# Fitting a minibinder to a response regulator domain

A surface that mixes oily and charged side chains poses a chemical problem: a binder must cover the nonpolar parts without stripping water from charges it cannot pair. This site, on a response regulatory domain-containing protein from Desulfuromonadia, is such a surface, with leucine, methionine, isoleucine and valine lying among acids and lysines.

Target sequence: MNVKLQVLVVDDDQLMVKTLCDILRLKGHDPIAAHSGEEAVAQVRTGCPDCVLMDIKMQGMDGVEALKRIRKSVPGLPVVLMSAFVTEERMTEAKGHGVHALLTKPVEVPRILAFLDRLKEEIGRGKTGERLKG

Starting binder sequence: SNVMEVLRGLSPTILKVALPVLKVIQHLKVSPGTKETAEVGKKIVLNYLDEKMEEYPKYRGQVKRVKKLAERMWKKLIKEAEKKEKAEAKNGNN

Here is the predicted structure of the unmutated complex.
Amino acid sequence: MNVKLQVLVVDDDQLMVKTLCDILRLKGHDPIAAHSGEEAVAQVRTGCPDCVLMDIKMQGMDGVEALKRIRKSVPGLPVVLMSAFVTEERMTEAKGHGVHALLTKPVEVPRILAFLDRLKEEIGRGKTGERLKG
Amino acid sequence: SNVMEVLRGLSPTILKVALPVLKVIQHLKVSPGTKETAEVGKKIVLNYLDEKMEEYPKYRGQVKRVKKLAERMWKKLIKEAEKKEKAEAKNGNN
């Protein structure tokens, strides 16, 4: 509970981003908003988020293309993609670029929060392990 | 069908307001332990629609219809969350 994740939330629907961000704040996280794939790539570099929650279908650069660019920039950054529909070809492409998880819409908020809790535990275990090794 | 009835009655201007609302509602599902998050989503959507009533006063009646639809959909989601929460409490007592 003490580890506050910086979460980049990416969707070209402004209401969706605001809703998810406010839910994440309620749950003790620190969301960063982006409204395009291009903005997401830039924000990964400048904001240094702990993870990315990103819609696949966006105008311009879609989420799989953004994932490819993020992987070139920050290879180990957890990226979760969200999609209402994805072809097998697109799914295989995302997996080939190391997507952490692909969630089909409708995405249940508890599944997002469970993923963040798991990631928070992994990061906190590293920090806690360093402090408890004494 | 009730959703489609409301959508058919909307001008193109207000349809652009309504579709993001439906996306939020359809992409957020309430389950045990998420009643609180459903209430946050409800507050955001209803505030957004109140702002749109002020932005589009010519279409206030249409935005009100969208708001009432959203309220009904959120009431159903919250009721489902409460039902699941009760079921989880019973199982936890076993």
């Amino acid at each position: 509970m003490n580890v506050k994740l910086q979460v980049l939330v990416v969707d070209d629907d402004q209401l969706m981003v605001k809703t998810l961000c406010d839910i994440l704040r309620l749950k003790g996280h620190d969301p960063i908003a982006a409204h395009s794939g291009e903005e997401a790539v830039a924000q990964v570099r400048t904001g240094c988020p702990d993870c990315v929650l990103m819609d696949i279908k966006m105008q311009g650069m879609d989420g799989v293309e953004a994932l490819k660019r993020i992987r070139k920039s920050v290879p180990g950054l957890p990226v979760v993609l969200m999609s209402a529909f994805v072809t097998e070809e697109r799914m295989t492409e995302a997996k080939g670029h190391g997507v952490h998880a692909l969630l089909t819409k409708p995405v249940e908020v508890p599944r997002i929060l469970a993923f963040l809790d798991r990631l928070k535990e992994e990061i906190g275990r590293g920090k806690t392990g360093e402090r408890l090794k004494g | 069908s009730n959703v489609m009835e409301v959508l058919r009655g909307l001008s193109p201007t207000i349809l652009k307001v309504a579709l993001p609302v439906l996306k939020v509602i359809q992409h957020l599902k309430v389950s045990p332990g998420t009643k609180e998050t459903a209430e946050v989503g409800k507050k955001i959507v209803l505030n957004y629609l109140d702002e749109k009533m002020e932005e589009y006063p010519k279409y206030r009646g249409q935005v009100k219809r969208v708001k009432k639809l959203a309220e009904r959909m959120w009431k159903k989601l919250i009721k489902e969350a409460e039902k699941k929460e009760k079921a989880e409490a019973k199982n936890g007592n076993n």

All structures and binding outcomes here come from computation, and none has been measured.

The binder meets the target through its second and third helices. On helix 2, V24 rests against target L15, M16 and T19, while H27 and K29 reach the target loop around P106. Helix 3 runs along the target's helical stretch from L15 to L26. Each mutant is built on the running best and compared with it, and its mutations carry forward only where stated.

## The paired helices

The first mutant combines H27->T on helix 2 with E36->M on helix 3, and it underperforms the starting design in silico. Beforehand, H27 touches target M16, K105 and P106, and E36 lies against target L26. The mutant cannot be placed reliably on the target, so its contacts are unknown and neither mutation can be singled out.

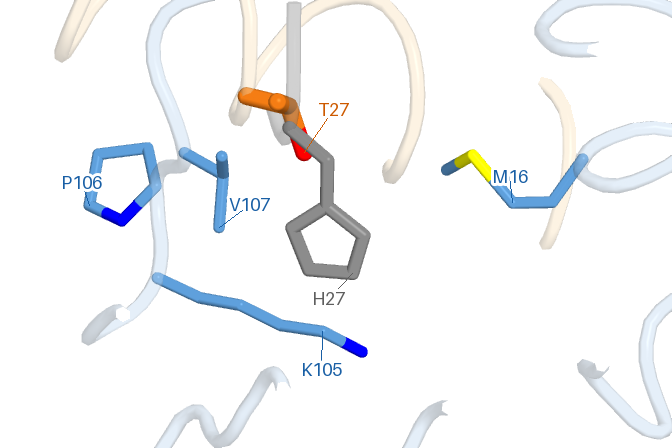
H27->T, overlaid on the earlier pose near target M16, K105, P106 and V107, with the old side chain gray, the new one orange and target residues blue. These views use one predicted model apiece and draw its polar contacts as dashes; the text follows the consensus of the predictions, so the two can differ.

I44->T, on helix 3, is predicted to be strongly beneficial. Isoleucine presses a purely nonpolar side chain against target K18, T19 and D22. Threonine still touches K18 and T19, and its hydroxyl forms a hydrogen bond with D22. Giving that carboxylate a polar partner probably explains the gain. This mutant becomes the running best.

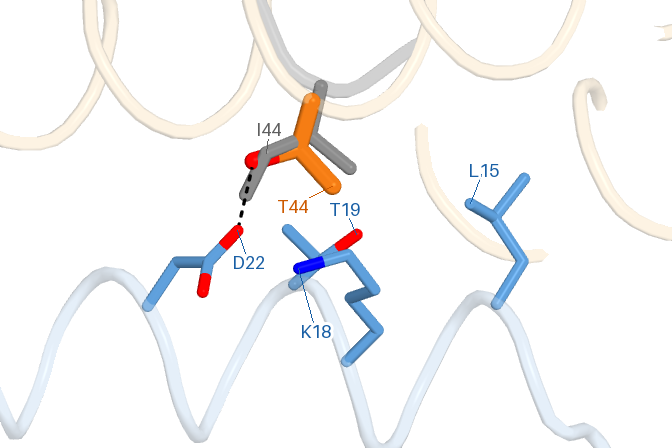
I44->T beside target L15, K18, T19 and D22.

For L28->Y, on helix 2, the predicted effect is negative. Leucine only grazes target I23 and V109, whereas tyrosine contacts both, reaches M16 and T19, and hydrogen-bonds to the target backbone at L20. Meanwhile, binder P20 loses target L15. The bulky ring may shift the helix, a reminder that added contacts need not improve a design.

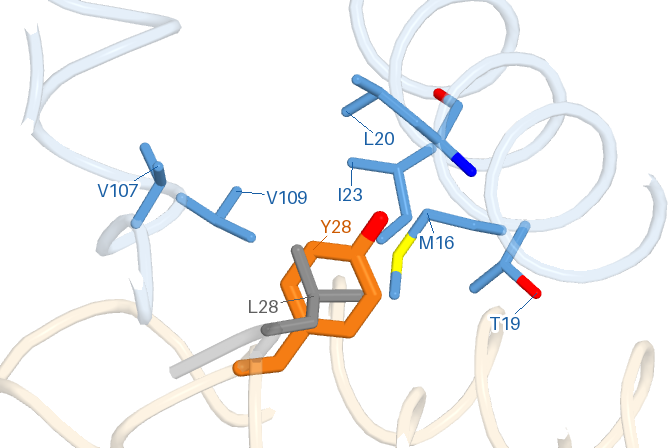
L28->Y among target M16, T19, L20, I23 and V109.

Pairing Q26->F on helix 2 with T37->K on helix 3 is predicted to be severely harmful. Q26 has only a glancing contact with target P106, while T37 sits against target I23 and V109. No dependable bound arrangement emerges for the mutant. A lysine charge would plausibly suit that nonpolar patch poorly, but the phenylalanine may also contribute.

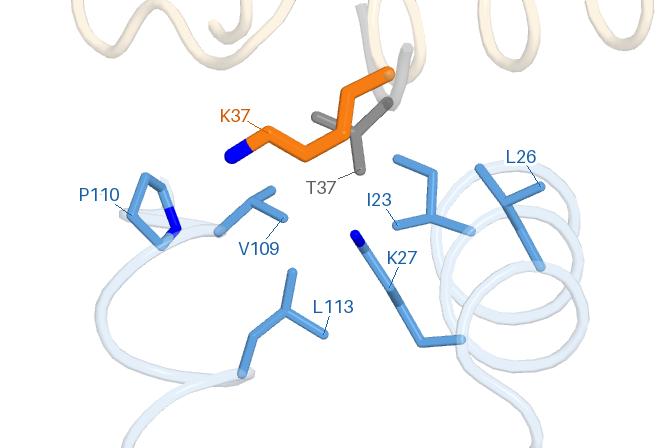
T37->K near target I23, L26, K27 and V109.

With Y48->L on helix 3, the design underperforms in silico. Either side chain touches target L15, so the local contacts do not explain the result. Binder P20 again loses its contact with L15, which may signal a small change in seating.

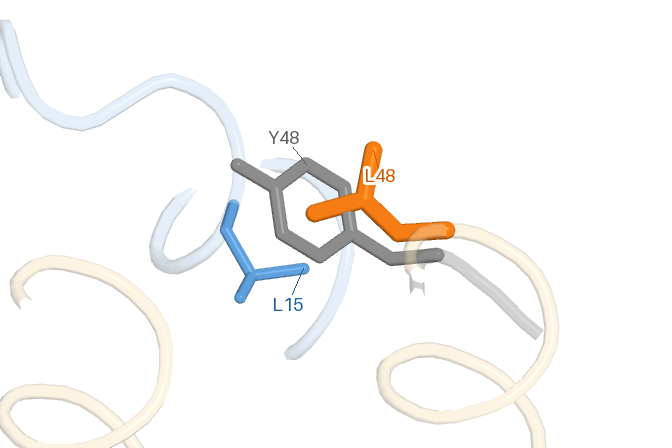
Y48->L next to target L15.

H27->W and T37->I together outperform the running best in silico. In the T44 background, H27 touches only target K105. Tryptophan instead spreads across target M16, T19, L20, I23 and V109 and hydrogen-bonds to the backbone of V107. I37 keeps threonine's contacts with target I23 and V109 and adds target K27. Both probably bury more nonpolar surface, although their shares of the gain cannot be separated. Both are carried forward alongside T44.

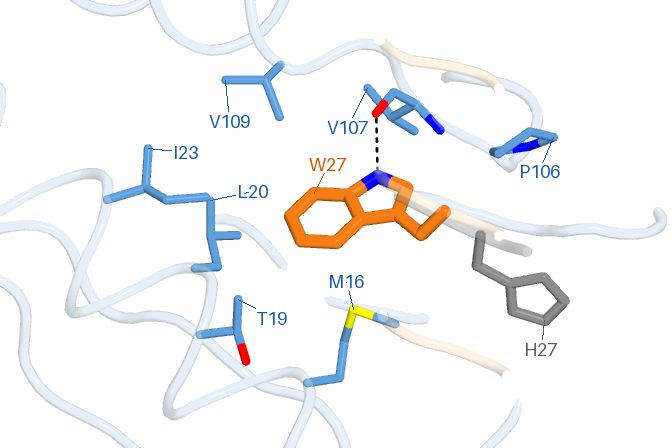
H27->W among target M16, T19, L20, I23, V107 and V109.

## Along helix 2 and the adjoining loop

V30->I, late in helix 2, is predicted to be neutral. Valine and isoleucine both lean on target P106, and the extra carbon finds no new partner.

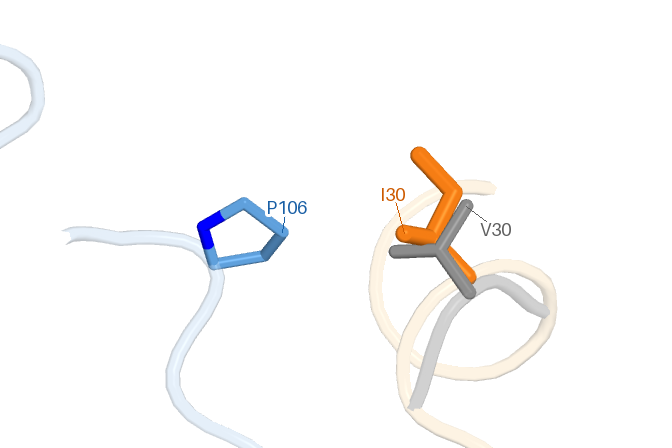
V30->I next to target P106.

The combination of M4->A on helix 1 and P20->K on helix 2 makes little predicted difference. Position 4 has no persistent contact with the target in either form. Lysine trades proline's contact with target L15 for a faint brush with D13 and L15, and binder V21 loses L15 too. This edge appears to tolerate some loosening.

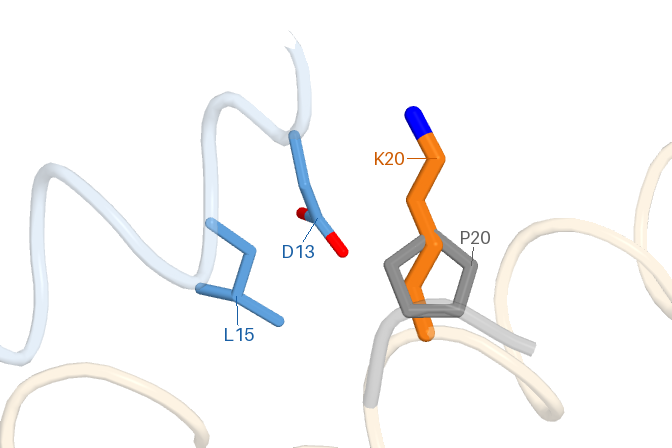
P20->K near target D13 and L15.

P20->Y with the loop mutation P32->I is predicted to be harmless, though no help. Tyrosine lies against target D13 instead of L15, and binder V21 again leaves L15. P32 only skims target P110, and isoleucine makes no lasting contact, so there seems little to lose there.

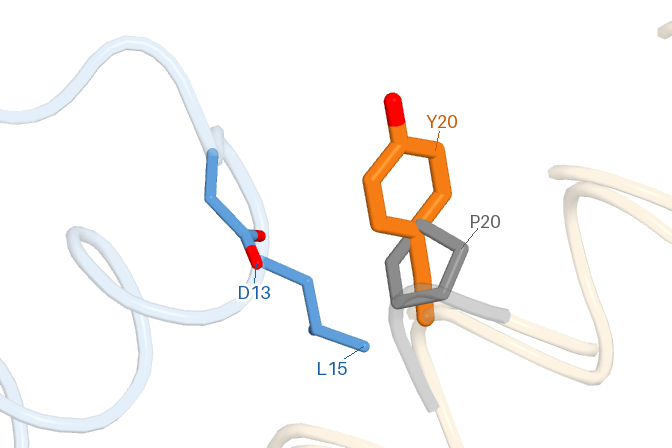
P20->Y near target D13 and L15.

## The central patch and its charged neighbors

I37->A has a negative predicted effect. Isoleucine spans target I23, K27 and V109, but alanine reaches only I23. As the sole mutation, it suggests that this helix 3 position needs enough bulk to cover the patch.

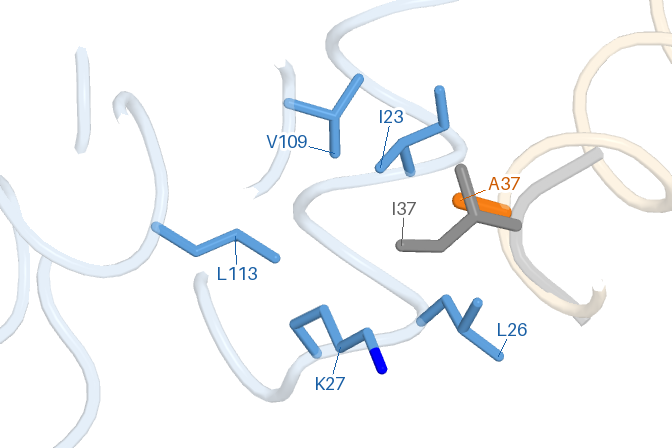
I37->A facing target I23, K27 and V109.

K23->R, on helix 2, performs on a par with the running best in silico. Both residues form a salt bridge with target D13. Arginine gives up lysine's contact with target M16 but also avoids the nearby positive charge of target K105, and these changes may cancel.

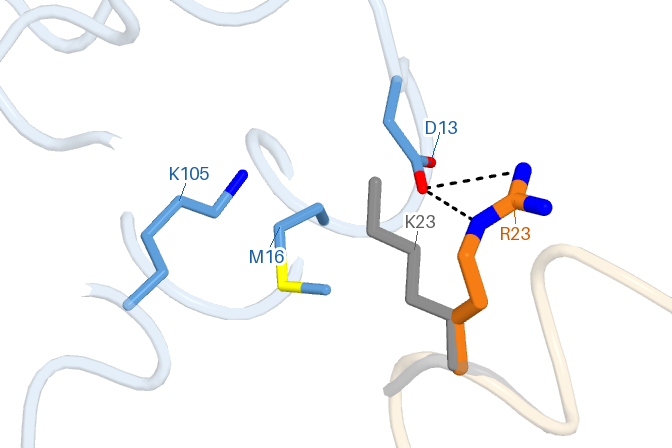
K23->R beside target D13, M16 and K105.

W27->K is predicted to be highly deleterious. Of tryptophan's broad footprint, lysine retains only target M16, and the hydrogen bond to the target backbone disappears. Elsewhere, binder K29 gains target P106, binder V21 loses target L15, and binder K23 parts from target M16 and K105. A thin, charged chain seems a poor substitute for a wide ring on this largely nonpolar surface.

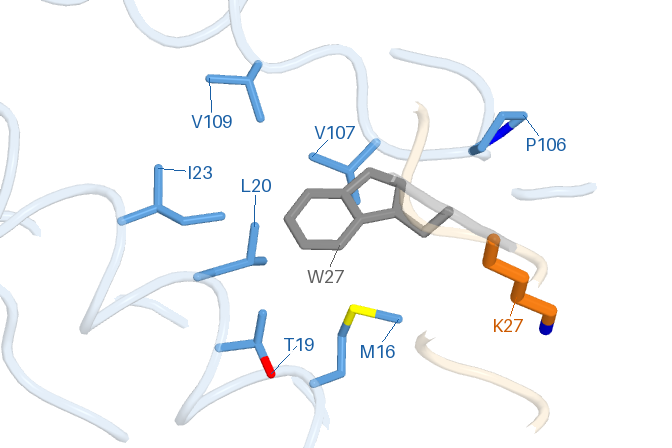
W27->K among target M16, T19, L20, I23, V107 and V109.

The I37->E mutant underperforms in silico. Glutamate still touches target I23 and K27, and even forms a salt bridge with that lysine, but it loses target V109. The ion pair probably fails to repay the cost of placing a charge beside oily residues. Alanine also loses V109, which points to the value of that contact.

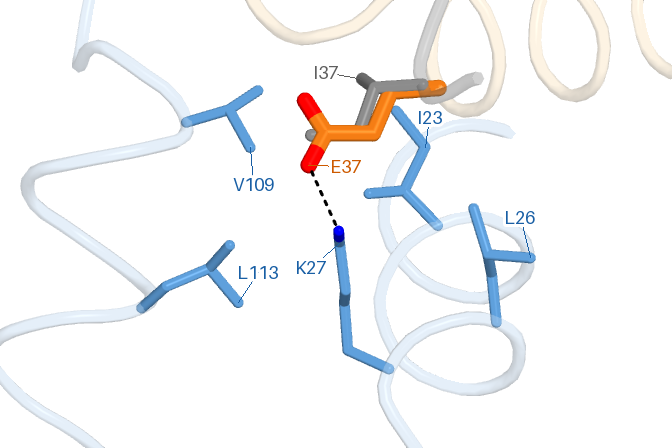
I37->E facing target I23, K27 and V109.

## From the rim across both helices

For P32->M, in the binder's loop, the predicted effect is negligible. Proline's slight contact with target P110 vanishes, and methionine finds no stable partner, consistent with a position outside the working interface.

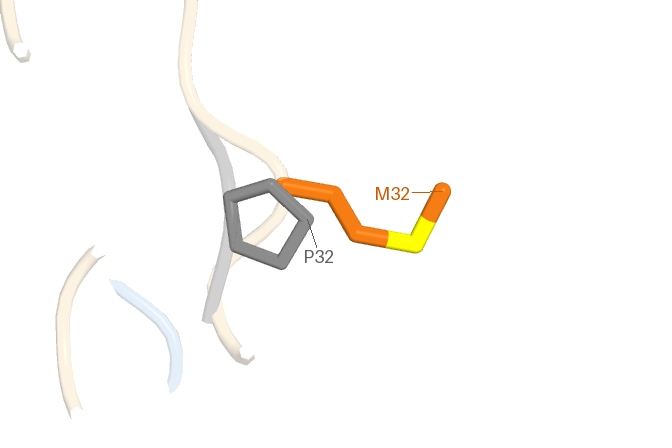
P32->M, with no target residue close enough to draw.

V21->S, on helix 2, is predicted to be neutral. Valine rests on target L15, which serine hardly reaches. Other binder residues, including V24, V45 and Y48, also cover L15 and may make this contact dispensable.

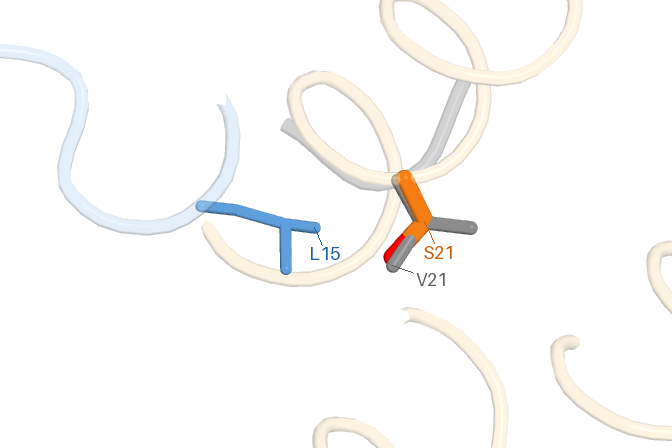
V21->S next to target L15.

A mutant carrying S31->H in the loop and T44->D on helix 3 underperforms by a wide margin in silico. Histidine keeps serine's contact with target E108 and adds P110, but loses the hydrogen bond to the target's V109 backbone. Aspartate forms a salt bridge with target K18, yet drops T19 and replaces the hydrogen bond to D22 with a close approach of two negative charges. Binder W27 gains packing against target V107, while binder V21 and V45 lose target L15. Repulsion and lost hydrogen bonds are both plausible causes, and neither mutation is tested alone.

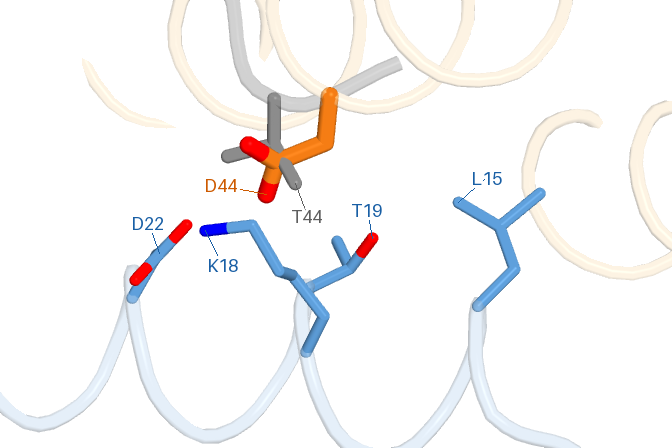
T44->D beside target L15, K18, T19 and D22.

When W27->V accompanies T44->L, the predicted effect is strongly negative. Valine reaches only target M16 and cannot supply tryptophan's hydrogen bond. Leucine touches target K18, T19 and D22 but, like the original isoleucine, offers D22 no polar partner. Binder V21, V30 and S31 also lose their packing against target L15, P106 and E108, respectively. Earlier single mutants at both positions suggest that each mutation contributes.

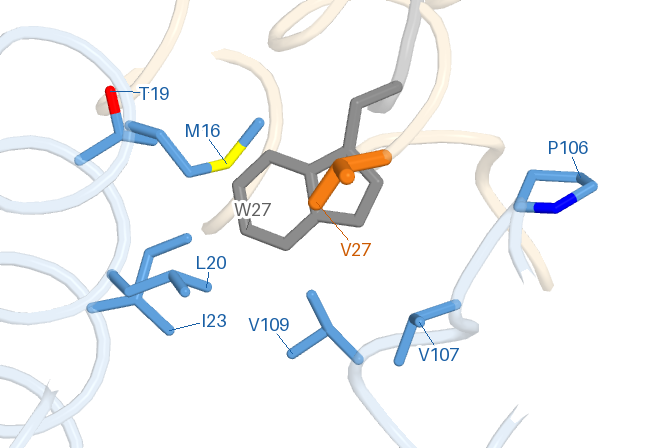
W27->V among target M16, T19, L20, I23, V107 and V109.

## The interface as a whole

The best design overall carries H27->W, T37->I and I44->T. It far outperforms the starting design in silico, and its interface is predicted with confidence.

Final binder sequence: SNVMEVLRGLSPTILKVALPVLKVIQWLKVSPGTKEIAEVGKKTVLNYLDEKMEEYPKYRGQVKRVKKLAERMWKKLIKEAEKKEKAEAKNGNN

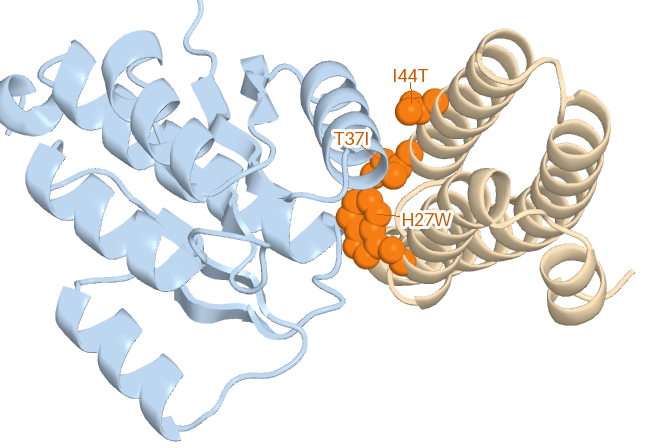
The final complex, with the target pale blue, the binder pale orange and the side chains from H27->W, T37->I and I44->T as orange spheres.

The predictions favor an interface built around binder positions 27, 37 and 44. Position 27 does best with tryptophan, whose broad ring covers the target surface between M16 and V109 while donating a hydrogen bond to the target backbone. Position 37 favors a nonpolar side chain large enough to span target I23 and V109. Position 44 favors a small, uncharged hydrogen-bond donor facing target D22.

Binder positions 4, 20, 21, 23, 30 and 32 accept the substitutions tried, with no clear predicted gain. The predictions also favor keeping Y48 and, less certainly, S31. They argue against tyrosine at 28, small or charged residues at 27 and 37, and purely oily or, probably, acidic residues at 44.